# Fitting a nanobody to peptidase M23B

How does a binder cover a surface where exposed aromatic rings sit beside charged side chains? Burying a ring is usually favorable, but burying a charge costs energy unless a partner replaces the water around it. That was the problem posed by this site on peptidase M23B from the Parcubacteria group.

The target sequence was: MRKIGPFLTAISPHSHKGPFRWAIDFLVPDGTIVLAAENGKVIELKENSNKWGASPKFRDLLNFVTVQHKDGEYSQYCHLSKLSVSNAGLRIGSLVKKGQTIATVGKTGWTDRDHLHFIVFRGDADPKNSFGFKSLRVKFE

The starting nanobody was: QVQLVESGGGLVQPGRSLRLSCAASGYVSATDAMAWYRQAPGKQRELVASIIGRVITSYADSVKGRFTISRDNGKNTVYLQMNSLKPEDTAVYYCNVNGDDYWGQGTQVTVSS

A model of the two together, with the target as the first chain:
Amino acid sequence: MRKIGPFLTAISPHSHKGPFRWAIDFLVPDGTIVLAAENGKVIELKENSNKWGASPKFRDLLNFVTVQHKDGEYSQYCHLSKLSVSNAGLRIGSLVKKGQTIATVGKTGWTDRDHLHFIVFRGDADPKNSFGFKSLRVKFE
Amino acid sequence: QVQLVESGGGLVQPGRSLRLSCAASGYVSATDAMAWYRQAPGKQRELVASIIGRVITSYADSVKGRFTISRDNGKNTVYLQMNSLKPEDTAVYYCNVNGDDYWGQGTQVTVSS
Repeated sequence: MRKIGPFLTAISPHSHKGPFRWAIDFLVPDGTIVLAAENGKVIELKENSNKWGASPKFRDLLNFVTVQHKDGEYSQYCHLSKLSVSNAGLRIGSLVKKGQTIATVGKTGWTDRDHLHFIVFRGDADPKNSFGFKSLRVKFE
Repeated sequence: QVQLVESGGGLVQPGRSLRLSCAASGYVSATDAMAWYRQAPGKQRELVASIIGRVITSYADSVKGRFTISRDNGKNTVYLQMNSLKPEDTAVYYCNVNGDDYWGQGTQVTVSS
């Protein structure tokens, strides 16, 4: 288990690999407020699930939001409470500011504990790249 | 473990179109990445297109504007619409999930007069 600032973090071997290898699991209680990491635009979300389990069959029941940033960067926030993005006043197309409330943490999808799964990634157009995207290592101050 | 079945390949004349499909058996999330690769005889397998979720796409320069990757609402099937096909697009096409080392048999695309 790893610690970044005031939060405990974890790495999941089955999901933190390939283009997602720099994903971070913040071990925070359900109900924790999720803030946008940077200015951006909401481009994709699912928030209608209230189901979860410690089995792969729950992968499709994940709530998440994806925010597009400048320079082809994206951030993704997973394991969100049902309807928490809409309850924050947001929808696909909404602009957000760094530090703005965008969701709350909740158990949805393939999970066995309270946490926020967070990743920052960008496109990689090098034709020799084996997948065309890469995650970014994120520093917290 | 995810199993992948590619389909939709064939023999076509230059300038024509094909639509490839890949069915993933197993559980795939809307946040997983799916991709198409191709391998021509004597060459290394190369990335053609990839998609994260349903909207975030990346393309090899050689196919931009001609190929479109997409993904169904069920999230288990990825498509490659290939327009304006050229002889250099001839290859076996493979799909992949999250860069995992699991590959199907692929589907042959041959573009020839």

All structures and effects on binding described here were computed by a structure prediction model, and none was measured in a laboratory. Numbering ran sequentially along each chain, without an antibody scheme. A script chose the nanobody mutations and applied them to the best design so far, called the template.

## A33I and N98Y

In the starting nanobody, A33 in CDR1 touched target F20 and F131, while N98 in CDR3 touched F20. Mutating both was predicted to strengthen binding, and this design became the template.

I33 additionally reached target P19 and F133. Y98 lay along target K17 through F20, met F131 and hydrogen-bonded to the K17 backbone. Broader coverage of this largely nonpolar patch probably outweighed the losses, which included the salt bridge from binder D100 to target K17.

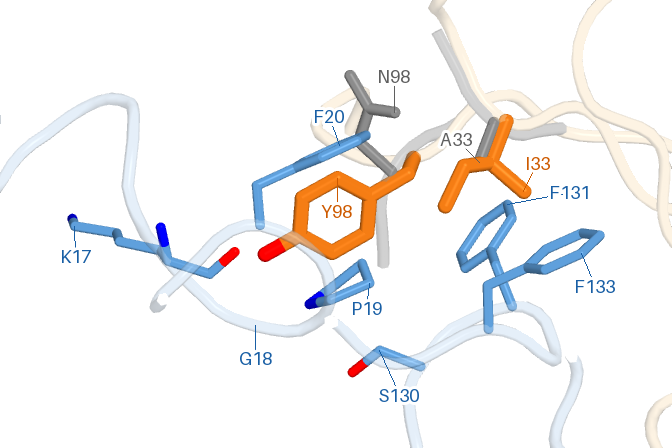
A33I and N98Y near target K17, P19, F20 and F131, with old side chains gray, new ones orange and target residues blue. Dashes in these pictures mark polar contacts in a single prediction; the text counts only contacts that most of the models share.

## Y27H, D32N, S50I and N96S

Binder Y27 touched target P56 and K57, and D32 formed a salt bridge with target R59. Binder S50 hydrogen-bonded to the backbone of target F131, a residue N96 also touched. Predicted binding was greatly reduced, and the template stood.

No reliable pose emerged. Losing the D32 charge and the S50 hydroxyl may both have mattered.

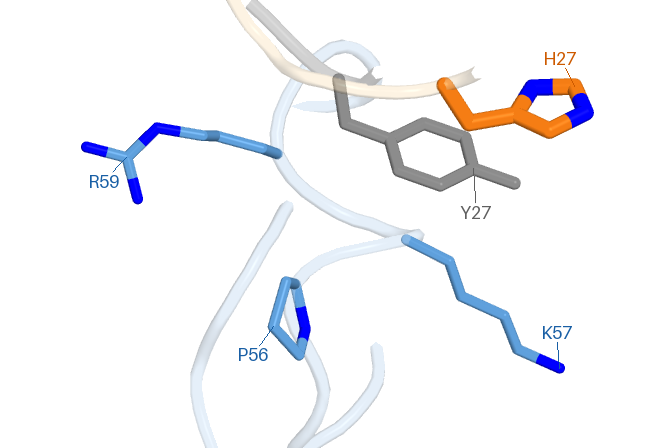
Y27H, laid onto the template's pose, near target P56, K57 and R59.

## T57I, S58P and N96H

In CDR2, T57 grazed target F133 and S58 hydrogen-bonded to the target G132 backbone, while N96 in CDR3 met target F131. This design was predicted to bind far worse.

Its placement was uncertain. Proline cannot donate a hydrogen bond and restricts the backbone, making it a plausible but unproven cause.

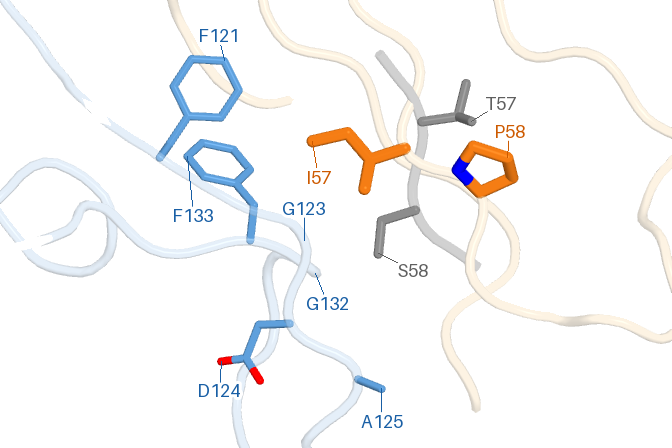
S58P and T57I near target G132 and F133.

## T31V, D32S and G53R

Binder T31 rested against target L62, F64 and Q76, D32 paired with target R59, and G53 brushed target E44. Together, the mutations were predicted to weaken binding sharply.

Without a dependable pose, the cause stayed open. Serine could not preserve the salt bridge, and arginine may have been too large for a glycine's space.

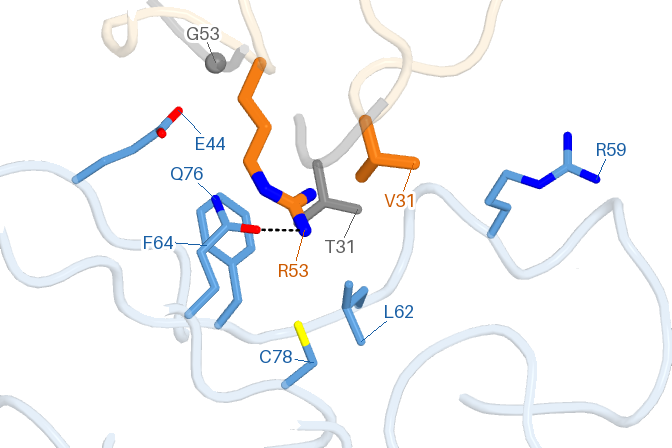
T31V and G53R near target E44, L62, F64 and Q76.

## V28I and G53S

Binder V28 and G53 made only glancing contact, with target D60 and E44 respectively. The modelled interface deteriorated, so neither mutation was kept.

Yet S53 gained hydrogen bonds to target E44 and Q76. Binder N96 lost target F131, but other contacts appeared, and the balance did not explain the result.

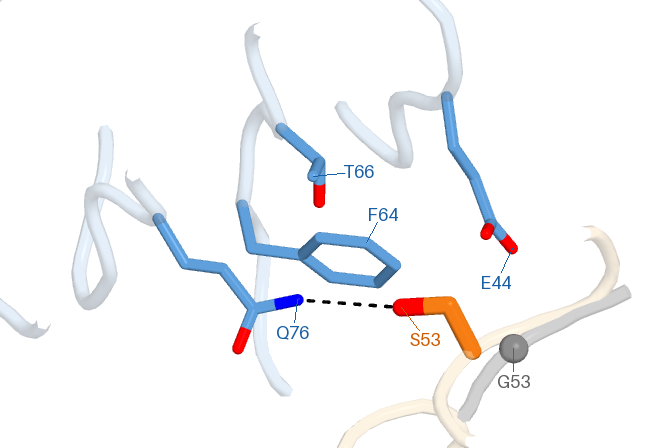
G53S near target E44, F64, T66 and Q76.

## I56V and Y98V

I56 in CDR2 nestled among target I43, Y74, F121 and F133, while binder Y98 covered target K17 through F20 and F131. Shortening both was predicted to diminish binding.

V56 kept only target Y74 and F133, and V98 kept only target F131, losing the backbone hydrogen bond. Binder I33, A35 and Y37 also lost contact with F131. The valines were probably too short to fill these spaces.

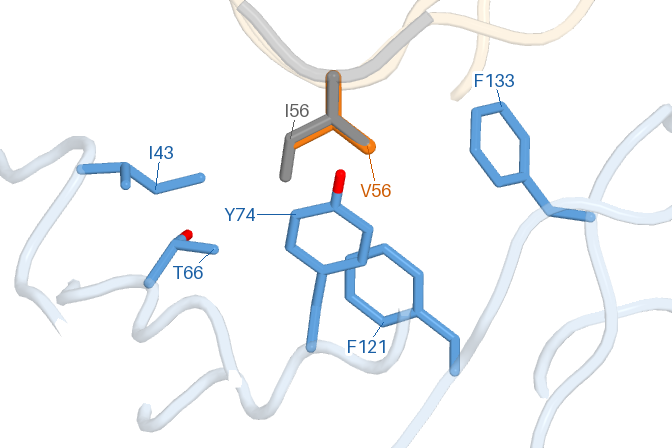
I56V near target I43, Y74, F121 and F133.

## T31V, I52Y and N96G

Binder T31 met target L62, F64 and Q76, I52 in CDR2 met target F121 and F133, and N96 met target F131. Predicted binding was improved, giving a new template.

Y52 kept both aromatic partners, added target F20 and hydrogen-bonded to target Q76. V31 retained threonine's neighbors, while G96 hardly reached the target. Tyrosine plausibly suited a spot where rings adjoined a polar amide, although its contribution was not isolated. T31V, earlier tried with D32S and G53R, was evidently tolerable here.

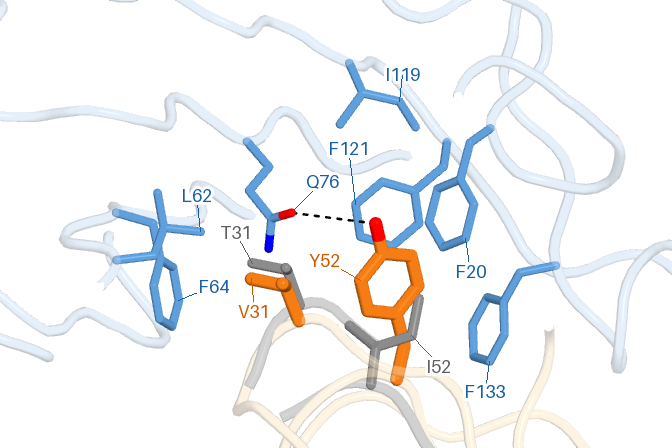
I52Y and T31V near target F20, F64, Q76, F121 and F133.

## Y27D, V28I, A30D and S58N

In CDR1, Y27 now had no consistent partner, V28 skimmed target D60, and A30 touched target F64. Binder S58 still bonded to the target G132 backbone. The four mutations were predicted to boost binding and were carried forward.

D30 formed a salt bridge with target K46 and a backbone hydrogen bond to target D60, perhaps outweighing repulsion between the two aspartates. Contacts at the other three positions were unchanged.

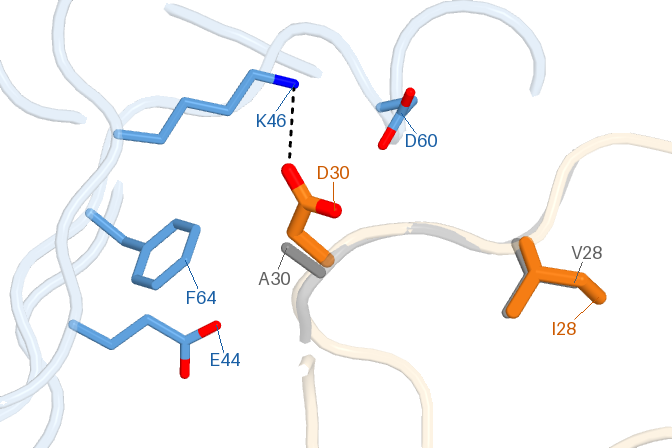
A30D and V28I near target K46, D60 and F64.

## I33A and Y98N

Binder I33 and Y98 shared target P19, F20 and F131, with Y98 also bonding to the K17 backbone. When both reverted to their starting residues, the modelled interface deteriorated severely.

No trustworthy pose remained. This supported the importance of the pair, presumably for covering the nonpolar patch, without separating their roles.

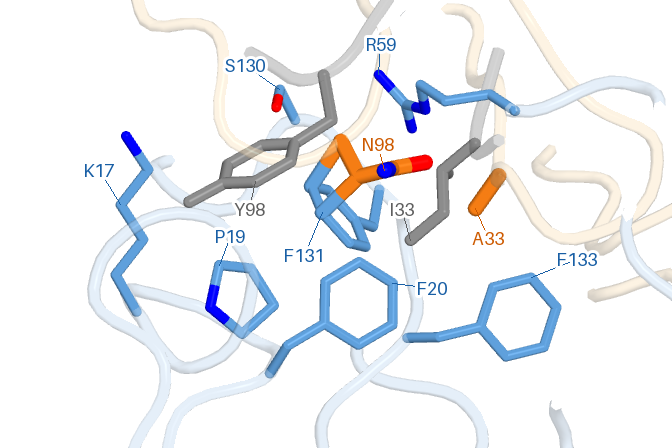
Y98N and I33A near target K17, P19, F20 and F131.

## M34R and I51W

Binder M34 and I51 only brushed target F131 and F133, respectively. Replacing them was predicted to diminish binding greatly.

The nanobody could not be placed reliably. These positions usually face a nanobody's core, so a charge or a bulky ring may have disturbed the fold beneath the loops.

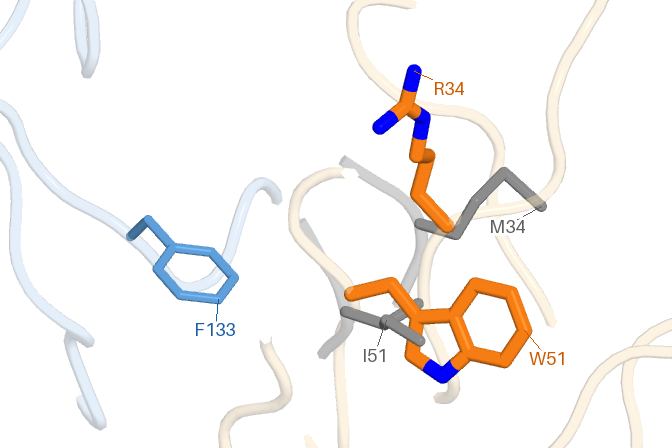
M34R and I51W near target F133.

## A35V, S50V, I51L and V55R

Binder A35 touched target F131, and S50 bonded to that residue's backbone. Further along CDR2, I51 grazed target F133 and V55 leaned on target E44. The design was predicted to bind much worse.

Its pose was unresolved. As with S50I, a hydroxyl had been removed, although crowding from the other mutations could also have contributed.

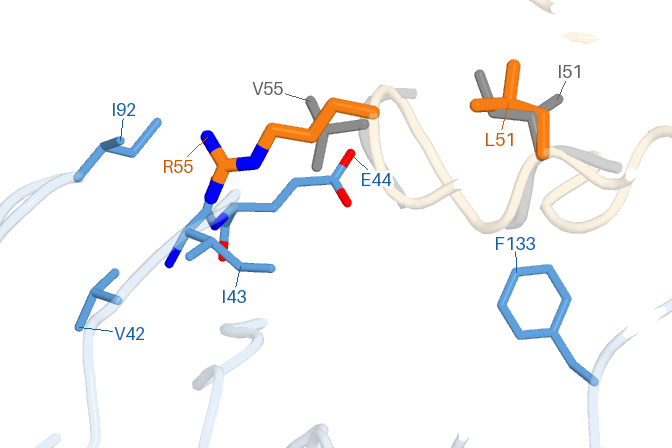
V55R and I51L, laid onto the template's pose, near target I43, E44 and F133.

## I28N, S29E, I33E and T57Y

Binder I28 and T57 made little contact, S29 touched target R59 and D60, and I33 sat among target P19, F20, F131 and F133. Predicted binding was sharply reduced.

No convincing pose was found. E33 would have put a carboxylate among nonpolar rings, and E29 a negative charge beside target D60, both probably costly.

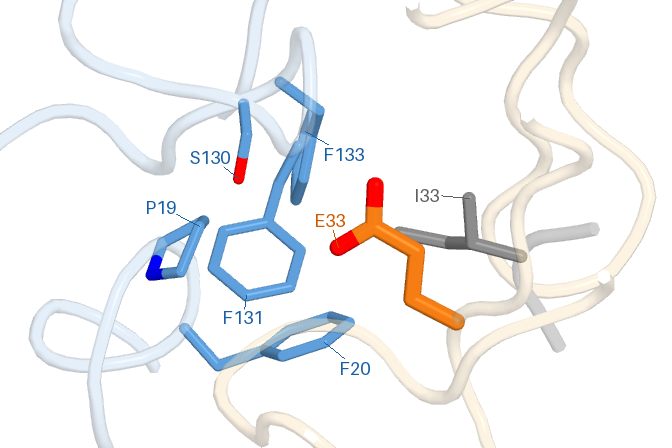
I33E near target P19, F20, F131 and F133.

## S29N and R54T

Binder S29 lay against target R59 and D60, while R54 in CDR2 used its backbone to hydrogen-bond to target E44. This pair of mutations was predicted to weaken binding substantially.

T54 kept that bond and added another to E44. However, N29 lost target D60, and binder D32 lost its salt bridge to target R59. A disturbance of CDR1 may have outweighed the extra bond.

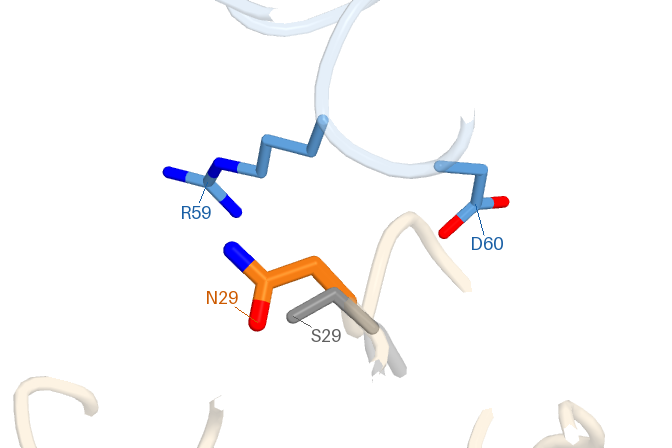
S29N near target R59 and D60.

## V55R, I56L and Y98N

Binder V55 touched target E44, I56 met target I43, Y74, F121 and F133, and Y98 spanned target K17, P19, F20 and F131. With all three mutated, the modelled interface deteriorated markedly.

L56 kept the same partners, but R55 only skimmed target I43 and I92, and N98 retained only target F20. Binder A35 and Y37 also lost target F131. Reduced coverage of the rings seemed the likeliest reason, despite new hydrogen bonds elsewhere.

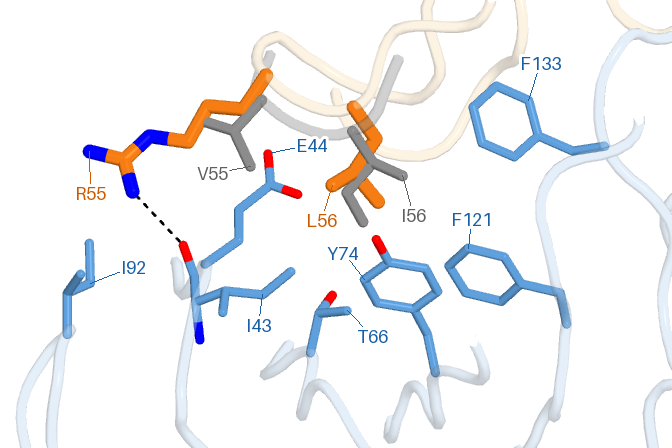
I56L and V55R near target I43, E44, Y74 and F121.

## S29M and I33E

Binder S29 bordered target R59 and D60, and I33 occupied the target's P19, F20, F131 and F133 cluster. The resulting design was predicted to bind far worse.

Its contacts could not be trusted. Burial of glutamate was again a reasonable suspect, but both I33E designs also enlarged S29, so the two effects stayed entangled.

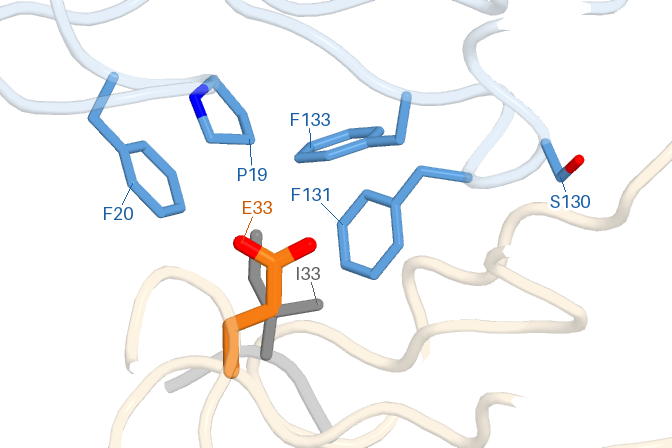
I33E beside target P19, F20, F131 and F133.

## V31I, Y52F and T57I

Binder V31 touched target L62 and F64, Y52 joined aromatic contacts to a hydrogen bond with target Q76, and T57 grazed target F133. Predicted binding was strongly reduced.

F52 kept the ring contacts but lost the hydrogen bond, I31 reached Q76, and I57 remained peripheral. The target's amide may have been buried without a partner, though the missing hydroxyl was not tested alone.

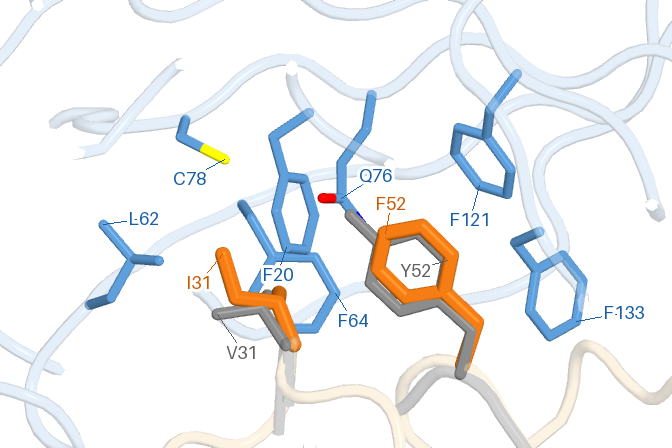
Y52F and V31I near target F20, F64, Q76 and F121.

## I33V, Y52M, I56V and G96D

Binder I33, Y52 and I56 all met the target's aromatic patch around F133, while G96 scarcely reached target F131. These mutations were predicted to weaken binding greatly.

V33 lost target P19, M52 lost the bond to target Q76, and V56 lost target I43. D96 brought a charge against target F131. A looser fit and the cost of desolvating aspartate may have added up.

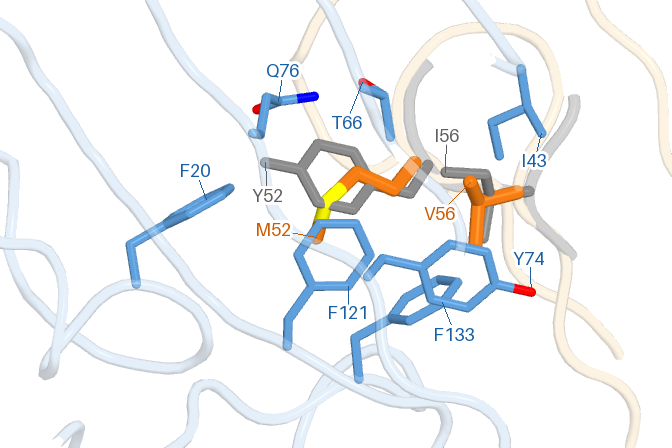
I56V and Y52M near target I43, Y74, Q76, F121 and F133.

## I33A, Y52I, N58S and Y98N

Binder I33, Y52 and Y98 surrounded target F20, and N58 bonded to the target G132 backbone. Restoring all four starting residues was predicted to diminish binding severely.

S58 kept its bond, but A33 only brushed F20, I52 lost target F20 and Q76, and N98 touched F20 alone. The salt bridge from binder D30 to target K46 also vanished. The remaining mutations apparently could not compensate.

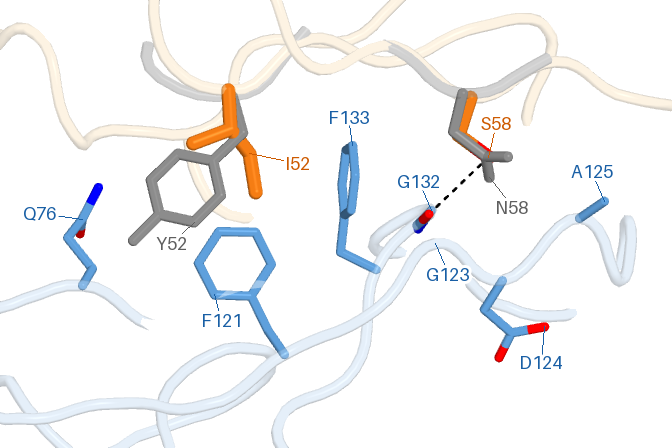
Y52I and N58S near target Q76, F121, G132 and F133.

## Y27D, V28I, A30D, T31V, A33I, I52Y, S58N, N96G and N98Y together

The best design overall was the template completed by Y27D, V28I, A30D and S58N. It was predicted to bind far better than the starting nanobody, with moderate confidence in the modelled interface.

Its sequence was: QVQLVESGGGLVQPGRSLRLSCAASGDISDVDIMAWYRQAPGKQRELVASIYGRVITNYADSVKGRFTISRDNGKNTVYLQMNSLKPEDTAVYYCGVYGDDYWGQGTQVTVSS

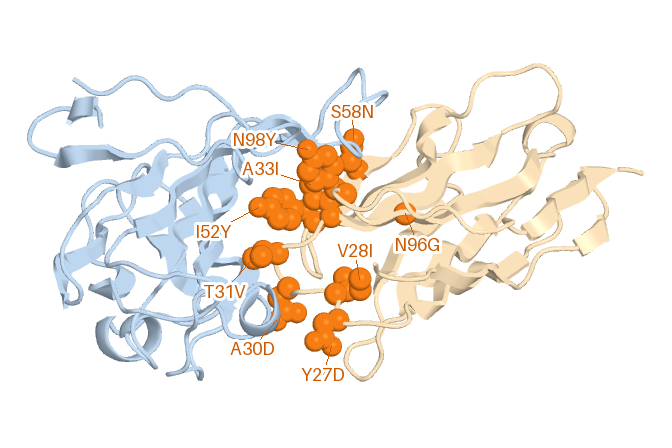
The whole final complex, with the target pale blue, the binder pale orange and side chains that differ from the start as orange spheres.

## What the predictions favored

The predictions favored broad coverage of target F20, F121, F131 and F133, using isoleucines at binder positions 33 and 56 and tyrosines at 52 and 98. Each tyrosine also made a hydrogen bond, Y52 to target Q76 and Y98 to the target K17 backbone. Binder A35, Y37, L47 and W103 completed the enclosure of F131.

Around that center, they favored short polar side chains. Binder D30 and D32 paired with target K46 and R59, with a small S29 alongside. Binder S50, and either serine or asparagine at 58, bonded to the target backbone.

They disfavored designs that shrank the central side chains, placed carboxylates among the rings, removed the D32 charge or the hydroxyls at 50 and 52, or put charge and bulk at 34 and 51. Because mutations always came in groups, these preferences remained inferences. Extra hydrogen bonds did not guarantee better predicted binding, which was strongest when the rings were covered and the neighboring polar groups had partners.